# Recognizing a nucleoplasmin-like domain from Daphnia

This site poses a problem in two kinds of chemistry. An exposed strand edge offers backbone groups that need precisely placed hydrogen-bond partners, while the neighboring nonpolar patch, bordered by charged residues, calls for complementary side-chain shapes. A 65-residue minibinder must meet both demands in one orientation.

The target is a nucleoplasmin-like domain-containing protein from Daphnia: MSFAVVIRCDGESHYTKPLGASVHISKAYLEISEPLKDGETITLLRNKPSLGGGVTCARFNKNRDEVSLDLTFPVEKKYTLFVGANDHPSARIHLTGSFIVEPSTLSVVRSHMHPLHHH

The starting binder is: QFKLKGPLFFNKEYKFSPEILLLIALAFNGDKEAAKLIKEEMKKDKKFAKRFKEFLKENKKLAKQ

The two are predicted to dock like this:
């Protein structure tokens, strides 16, 4: 199942992989209105599941606004993708990927689902 | 009932939990029980129903590009 998600470079936006499916990320694209300056970078990071901090997944510069990726996140773990500190809070990173579902995916989703309610 | 060409676009402003995101993806992949659960949640939770309709509207627009 193919999907795309947008992460803003505003220091708050992120993407969290759900439990119950594997996720493969195949491409990252930087949408930016002002070009990056010489030496300027924007970095896509993931958290380490057990240690904290970030692991670099993609790096953008003035000559690179698109990165091919081959990231696979296993079914049993939550990962968060986020953007490192930068000077372009209105810029956006577009991720292209797919969910790899299993026969048990729905039952796992239901067992971990936080109920939606009014308050 | 849930039919779109191309990938699903998830904007964090819809405030879907990671589990709800996957439930939506299952429904659009043809899982009828997932679609039923989404419809039930829309009846129970008006905030979710509004955000899901916004999600559908945006995805329908983007699928035309």
């Amino acid at each position: 199942m193919s999907f795309a998600v947008v992460i803003r470079c505003d220091g708050e936006s992120h993407y969290t992989k759900p439990l119950g499916a594997s996720v493969h990320i195949s491409k990252a694209y930087l949408e930016i209105s002002e070009p990056l300056k010489d030496g300027e970078t924007i970095t896509l990071l993931r958290n380490k599941p057990s240690l904290g901090g970030g692991v670099t997944c993609a790096r953008f510069n003035k000559n690179r606004d698109e990165v091919s990726l081959d990231l696979t996140f296993p079914v049993e773990k939550k990962y968060t993708l986020f953007v490192g500190a930068n000077d372009h809070p209105s810029a956006r990173i577009h991720l292209t990927g797919s969910f790899i579902v299993e026969p048990s995916t729905l039952s796992v989703v239901r067992s971990h689902m936080h109920p939606l309610h009014h308050h | 009932q849930f039919k779109l060409k191309g990938p699903l676009f998830f904007n964090k402003e819809y405030k879907f939990s990671p589990e709800i995101l996957l439930l939506i993806a299952l429904a659009f992949n043809g899982d009828k029980e997932a679609a039923k659960l989404i419809k039930e949640e829309m009846k129970k939770d008006k905030k979710f129903a509004k955000r899901f309709k916004e999600f559908l509207k945006e995805n329908k627009k983007l699928a035309k590009q």

All structures and binding effects described here come from computation, and none is an experimental measurement.

At the outset, the binder's strand pairs with target S2 and A4, and its first two helices lie against a surface that includes target F99, L106, V109 and M113. Each variant is built on and compared with the running best, initially the starting binder.

## P7R and L23M

P7R with L23M is predicted to be damaging. Binder P7, in the loop before the strand, rests on target S2 and F3, while L23 in the first helix touches target V109 and M113. The variant has no reliable binding orientation. Trading a rigid proline for a flexible, charged arginine may unsettle the strand's approach, but the two mutations cannot be separated. Neither is kept.

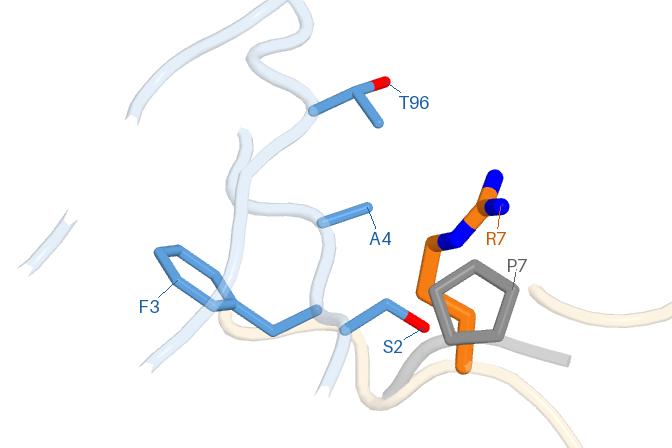
P7R near target S2, F3 and A4, with the old side chain gray, the new one orange and target residues blue. These views use one predicted model apiece and draw its polar contacts as dashes; some don't hold up in repeat predictions, and the text doesn't count them.

## K15L and L37I

The combination of K15L and L37I is predicted to be strongly advantageous and becomes the running best. Binder loop position 15 makes no persistent target contact with either side chain, and position 37 in the second helix lies against target R110 before and after. Elsewhere, binder F10 gains packing with target V5 and F99, and binder E19 with target P18. The mutations may improve how the binder seats itself, though their own contacts do not explain the gain.

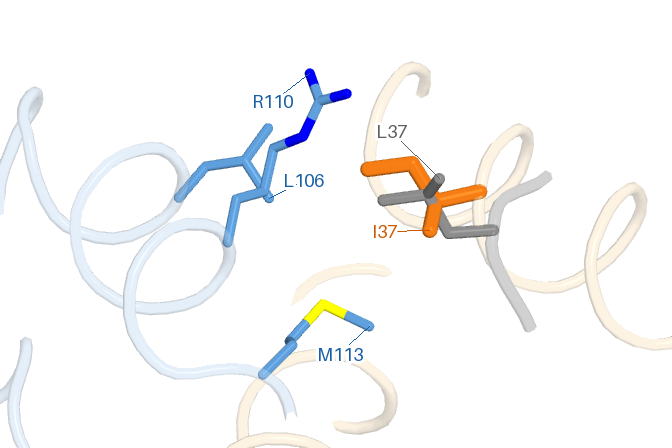
L37I beside target L106, R110 and M113.

## L8F and L26I

Together, L8F and L26I are predicted to be severely damaging. Binder L8 forms backbone hydrogen bonds with target S2 and A4, whereas F8 merely packs on A4. In the first helix, I26 retains target V101 and L106 but exchanges T105 for M1. The binder shifts, and its F9 takes over the pairing with target A4, suggesting a disturbed strand alignment. The running best stands.

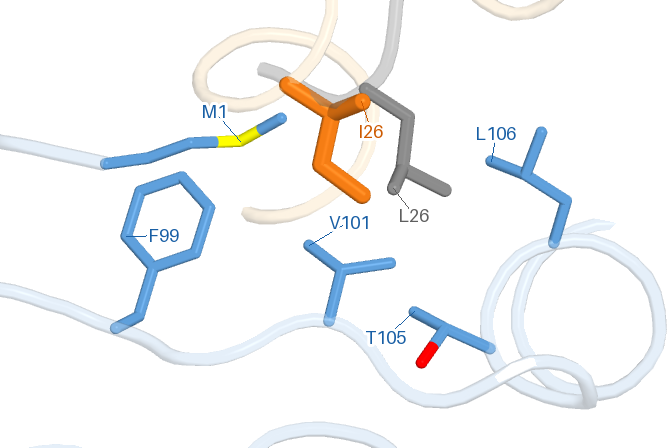
L26I among target M1, F99, V101, T105 and L106.

## K12G and Y14S

K12G and Y14S, both in the loop after the binder's strand, are predicted to be advantageous. K12 has no lasting target contact, but G12 makes a backbone hydrogen bond with target V6. Binder F10 also pairs with V6 and reaches target Y15, while leaving F99. S14 gives up the tyrosine's packing and hydrogen bond with target H14. Glycine's conformational freedom plausibly extends the strand pairing enough to outweigh the losses. Both mutations carry forward.

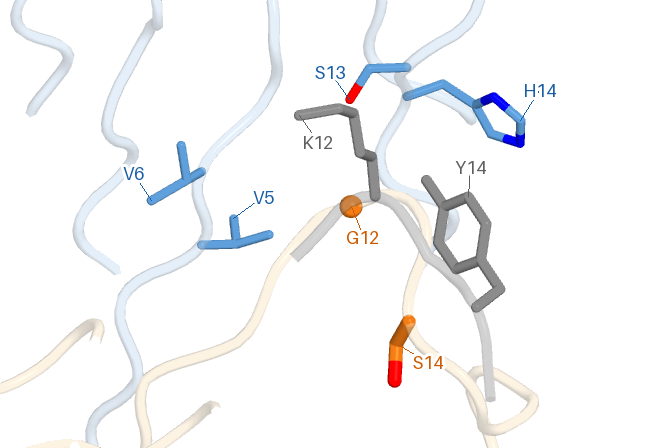
K12G and Y14S near target V5, V6, S13 and H14, with the old binder laid onto the new pose.

## L26Y and Q65K

Severe damage is predicted for L26Y with Q65K. Binder L26 now rests on target M1, and the terminal Q65 only grazes the target. No dependable complex emerges for the variant. A bulky tyrosine may crowd the packing at position 26, although the added terminal charge could contribute. Both are discarded.

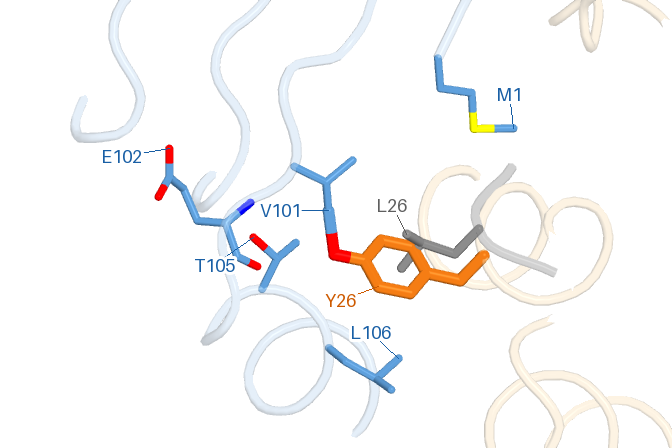
L26Y beside target M1, V101, E102, T105 and L106.

## E13L and A25S

The pairing of E13L and A25S is predicted to be severely damaging. Binder loop residue E13 forms a salt bridge with target R8 and a hydrogen bond with target S13. Leucine can make neither and simply lies against target E12 and S13. In the first helix, A25 touches target M1 and F99, while serine retains only F99. Binder L8 also loses its pairing with target S2. Polarity seems mismatched at both mutated positions, and neither change stays.

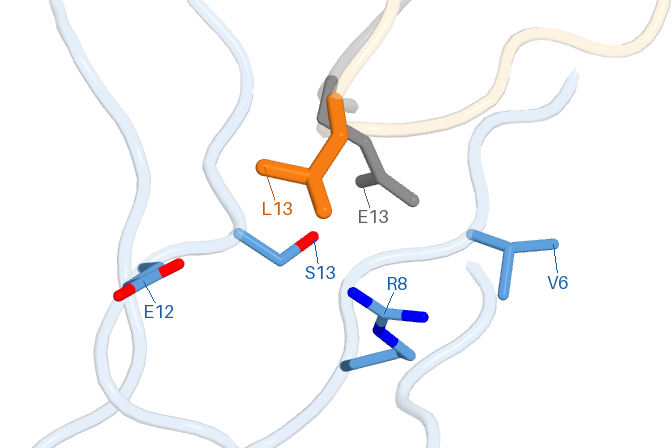
E13L near target V6, R8, E12 and S13.

## L21M and A25S

L21M with A25S is predicted to be damaging, leaving the running best unchanged. Binder position 21 in the first helix has no sustained target contact as leucine or methionine. S25 again loses target M1, and binder P7 loses target F3. The recurrence suggests that a hydroxyl suits this nonpolar spot poorly, though A25S is never tested alone.

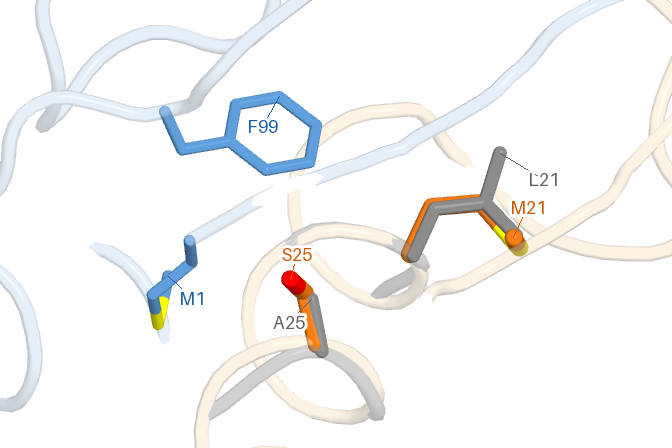
A25S and L21M with target M1 and F99.

## F10Y and E41D

For F10Y with E41D, the predicted effect is severely damaging. On the binder's strand, Y10 preserves phenylalanine's packing with target F3, V5 and Y15 and its backbone bonds to A4 and V6. In the second helix, the shorter D41 scarcely reaches target M113, which E41 packs against. These small changes hardly explain the size of the loss, though burying tyrosine's hydroxyl could be costly. The variant is dropped.

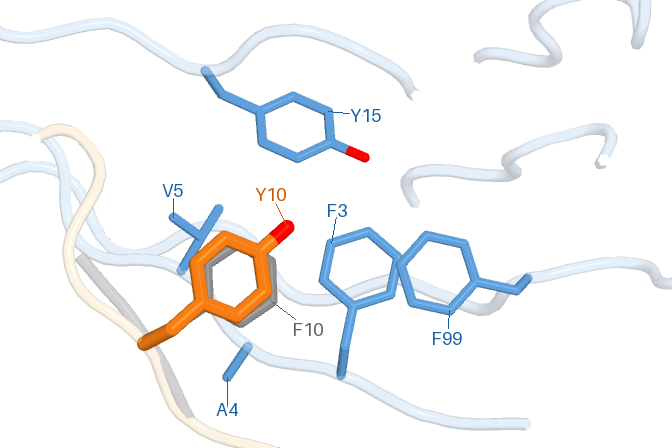
F10Y among target F3, A4, V5, Y15 and F99.

## G12K and I37L

Reverting two positions with G12K and I37L is predicted to be severely damaging. Binder position 37 still touches target R110, but K12 lacks glycine's backbone bond to target V6. Binder F10 loses V6 and Y15 as it returns to target F99. This mirrors the earlier loop change and supports a role for glycine in strand pairing, without excluding a contribution from isoleucine. G12 and I37 remain.

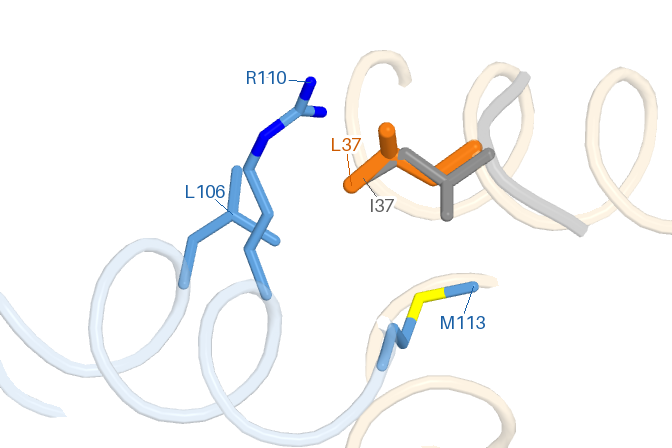
I37L beside target L106, R110 and M113.

## F10V and E33Y

F10V combined with E33Y is predicted to be severely damaging, and the model finds no convincing placement. Valine is probably too short to span target F3, V5 and Y15 as binder F10 does. In the second helix, binder E33 packs on target L106 and forms a salt bridge with target R110, which neutral tyrosine cannot reproduce. Either loss could matter, and neither mutation is retained.

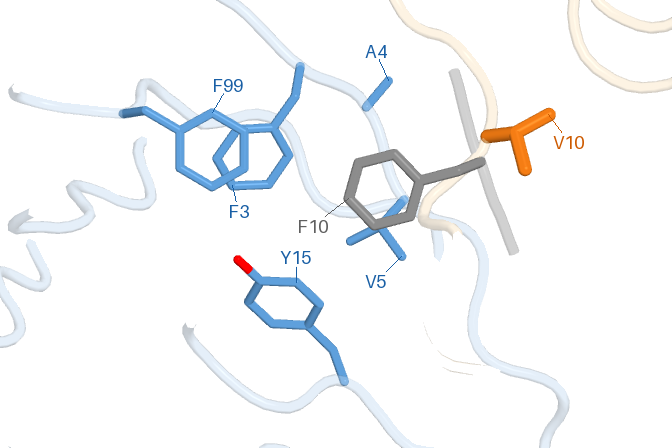
F10V near target F3, V5 and Y15, with the variant laid onto the earlier design's pose.

## P18R and R51Y

The variant carrying P18R and R51Y is predicted to be severely damaging. Binder P18, early in the first helix, nestles against target T16 and P18, while R51 in the third helix only brushes target L116. The binding orientation becomes uncertain. Arginine may be too large for proline's place and unwelcome near target K17 and K78, though R51Y may share responsibility. The running best holds.

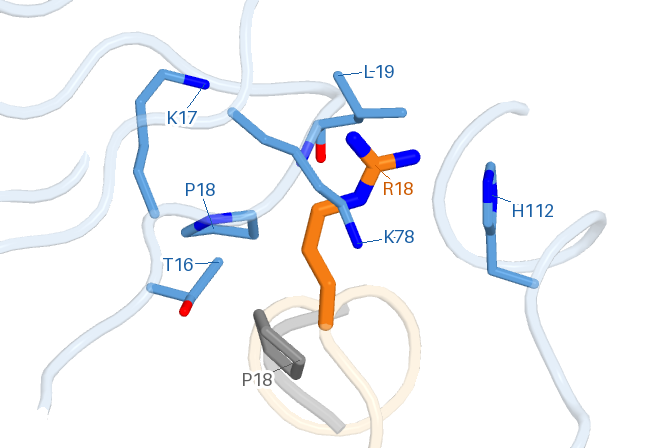
P18R near target T16, K17, P18 and K78, with the variant laid onto the earlier design's pose.

## E13R and L23M

E13R with L23M is predicted to be damaging. Reversing the charge at binder position 13 replaces the salt bridge to target R8 with bridges to target D10 and E12. Binder M23 keeps target V109 but trades M113 for L106 and R110. Meanwhile, binder L8 loses its backbone bond to target S2, and binder F10 leaves target Y15. The new ion pairs may come at the expense of strand alignment. Both mutations are set aside.

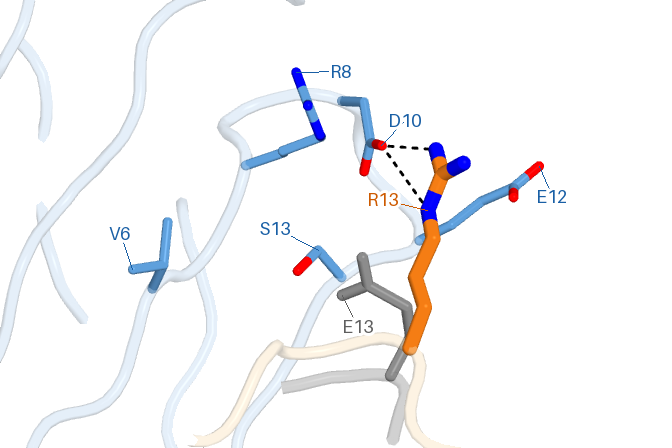
E13R near target R8, D10, E12 and S13.

## N11F and E19Y

N11F and E19Y are jointly predicted to be severely damaging. On the binder's strand, F11 packs against target V6, which asparagine hardly touches. In the first helix, Y19 adds packing with target L19 and V109 and preserves the hydrogen bond to L19's backbone, but forfeits the salt bridge to target K78. Binder L8 again loses target S2. Extra nonpolar contact apparently fails to repay the lost polar interactions, so N11 and E19 stay.

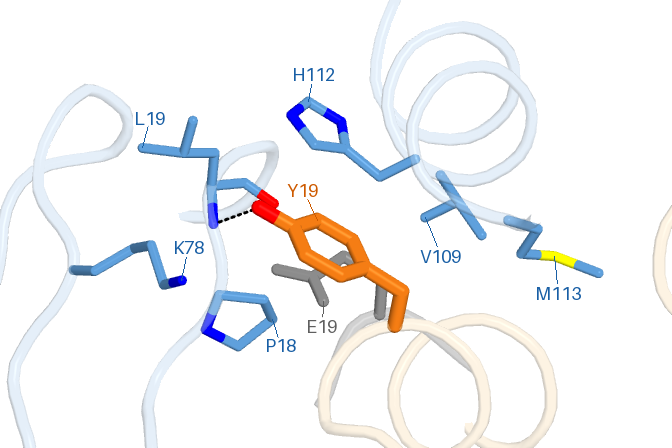
E19Y among target P18, L19, K78, V109 and H112.

## F10Y and Q65L

F10Y with Q65L is predicted to be severely damaging. Here binder Y10 retains only its packing with target V5, losing F3, Y15 and the backbone bonds to A4 and V6. The terminal L65 makes no consistent contact, but glutamine contributes little to begin with. A repeated loss with a different partner mutation casts suspicion on tyrosine's hydroxyl. Neither change is adopted.

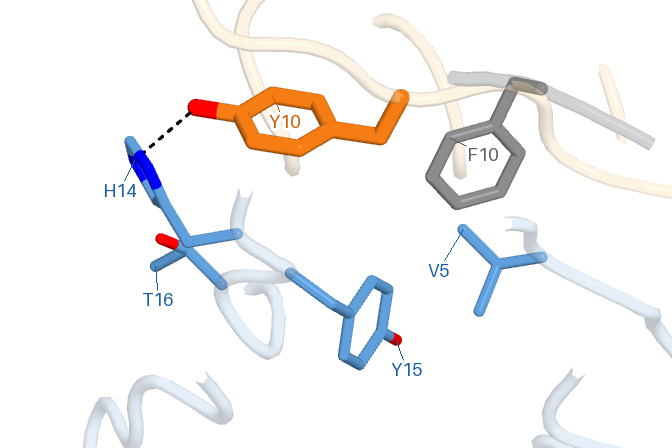
F10Y near target V5, H14, Y15 and T16, with the old binder laid onto the new pose.

## L22I and E41V

The prediction for L22I with E41V is severe damage, with no well-defined complex. Binder L22, in the first helix, fits among target P18, A21, F99, T105 and V109. Isoleucine branches closer to the backbone and may fill that space poorly. Valine also removes the charge and reach of binder E41, which touches target M113, so the cause remains ambiguous. The running best is unchanged.

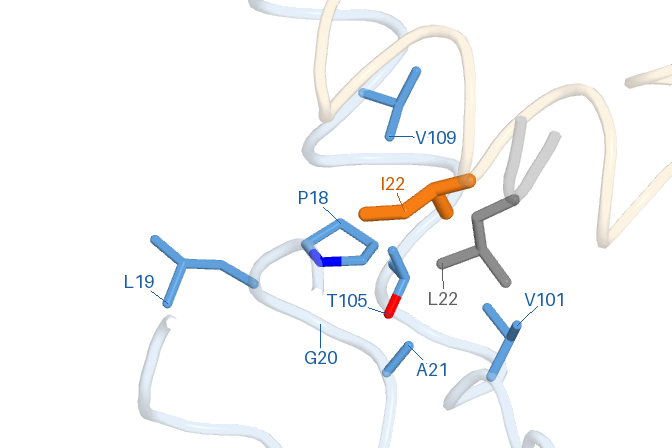
L22I among target P18, A21, V101, T105 and V109.

## F9H and N11T

F9H and N11T, both on the binder's strand, are predicted to be advantageous and are kept. H9 packs on target A4 as phenylalanine does, and T11, like asparagine, only skims target V5 and V6. The contacts do not account for the improvement. Threonine's preference for strands and histidine's greater polarity at a possibly exposed position are plausible contributors.

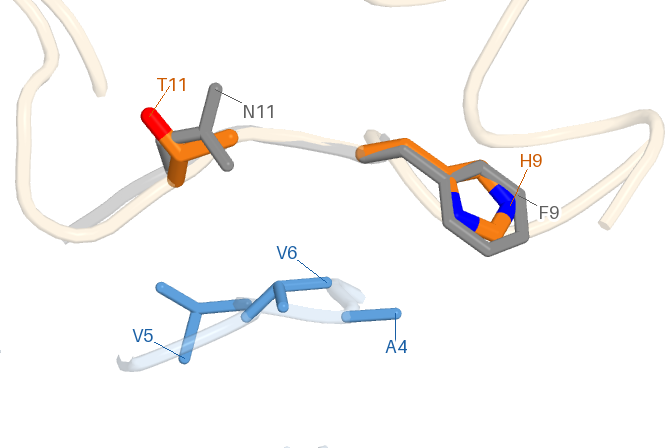
F9H and N11T beside target A4, V5 and V6.

## The resulting design

The overall best carries F9H, N11T, K12G, Y14S, K15L and L37I. Its modelled interface is well defined, and it is predicted to bind much better than the starting binder.

Its sequence is: QFKLKGPLHFTGESLFSPEILLLIALAFNGDKEAAKIIKEEMKKDKKFAKRFKEFLKENKKLAKQ

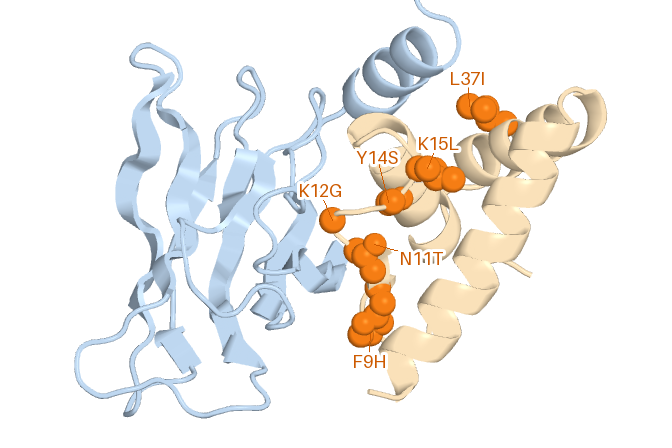
The final complex, with the target pale blue, the binder pale orange and side chains that differ from the start shown as orange spheres.

## What this target asks of a binder

The predictions favor a strand whose backbone pairs with target S2, A4 and V6 through binder L8, F10 and G12. They favor phenylalanine at position 10 against target F3, V5 and Y15, glycine at 12, and compact prolines at 7 and 18.

On the binder's helices, the preferred side chains are nonpolar and closely fitted: leucine at 22, 23 and 26, alanine at 25 and isoleucine at 37. Around them, binder glutamates 13, 19 and 33 complement target R8, K78 and R110, while binder E41 reaches target M113.

Because mutations come in pairs, each individual preference remains an inference. The predictions nevertheless argue against adding hydroxyls at binder positions 10 and 25, reshaping the leucines at 22 and 26, exchanging salt bridges for nonpolar bulk, and gaining contacts at the cost of strand pairing.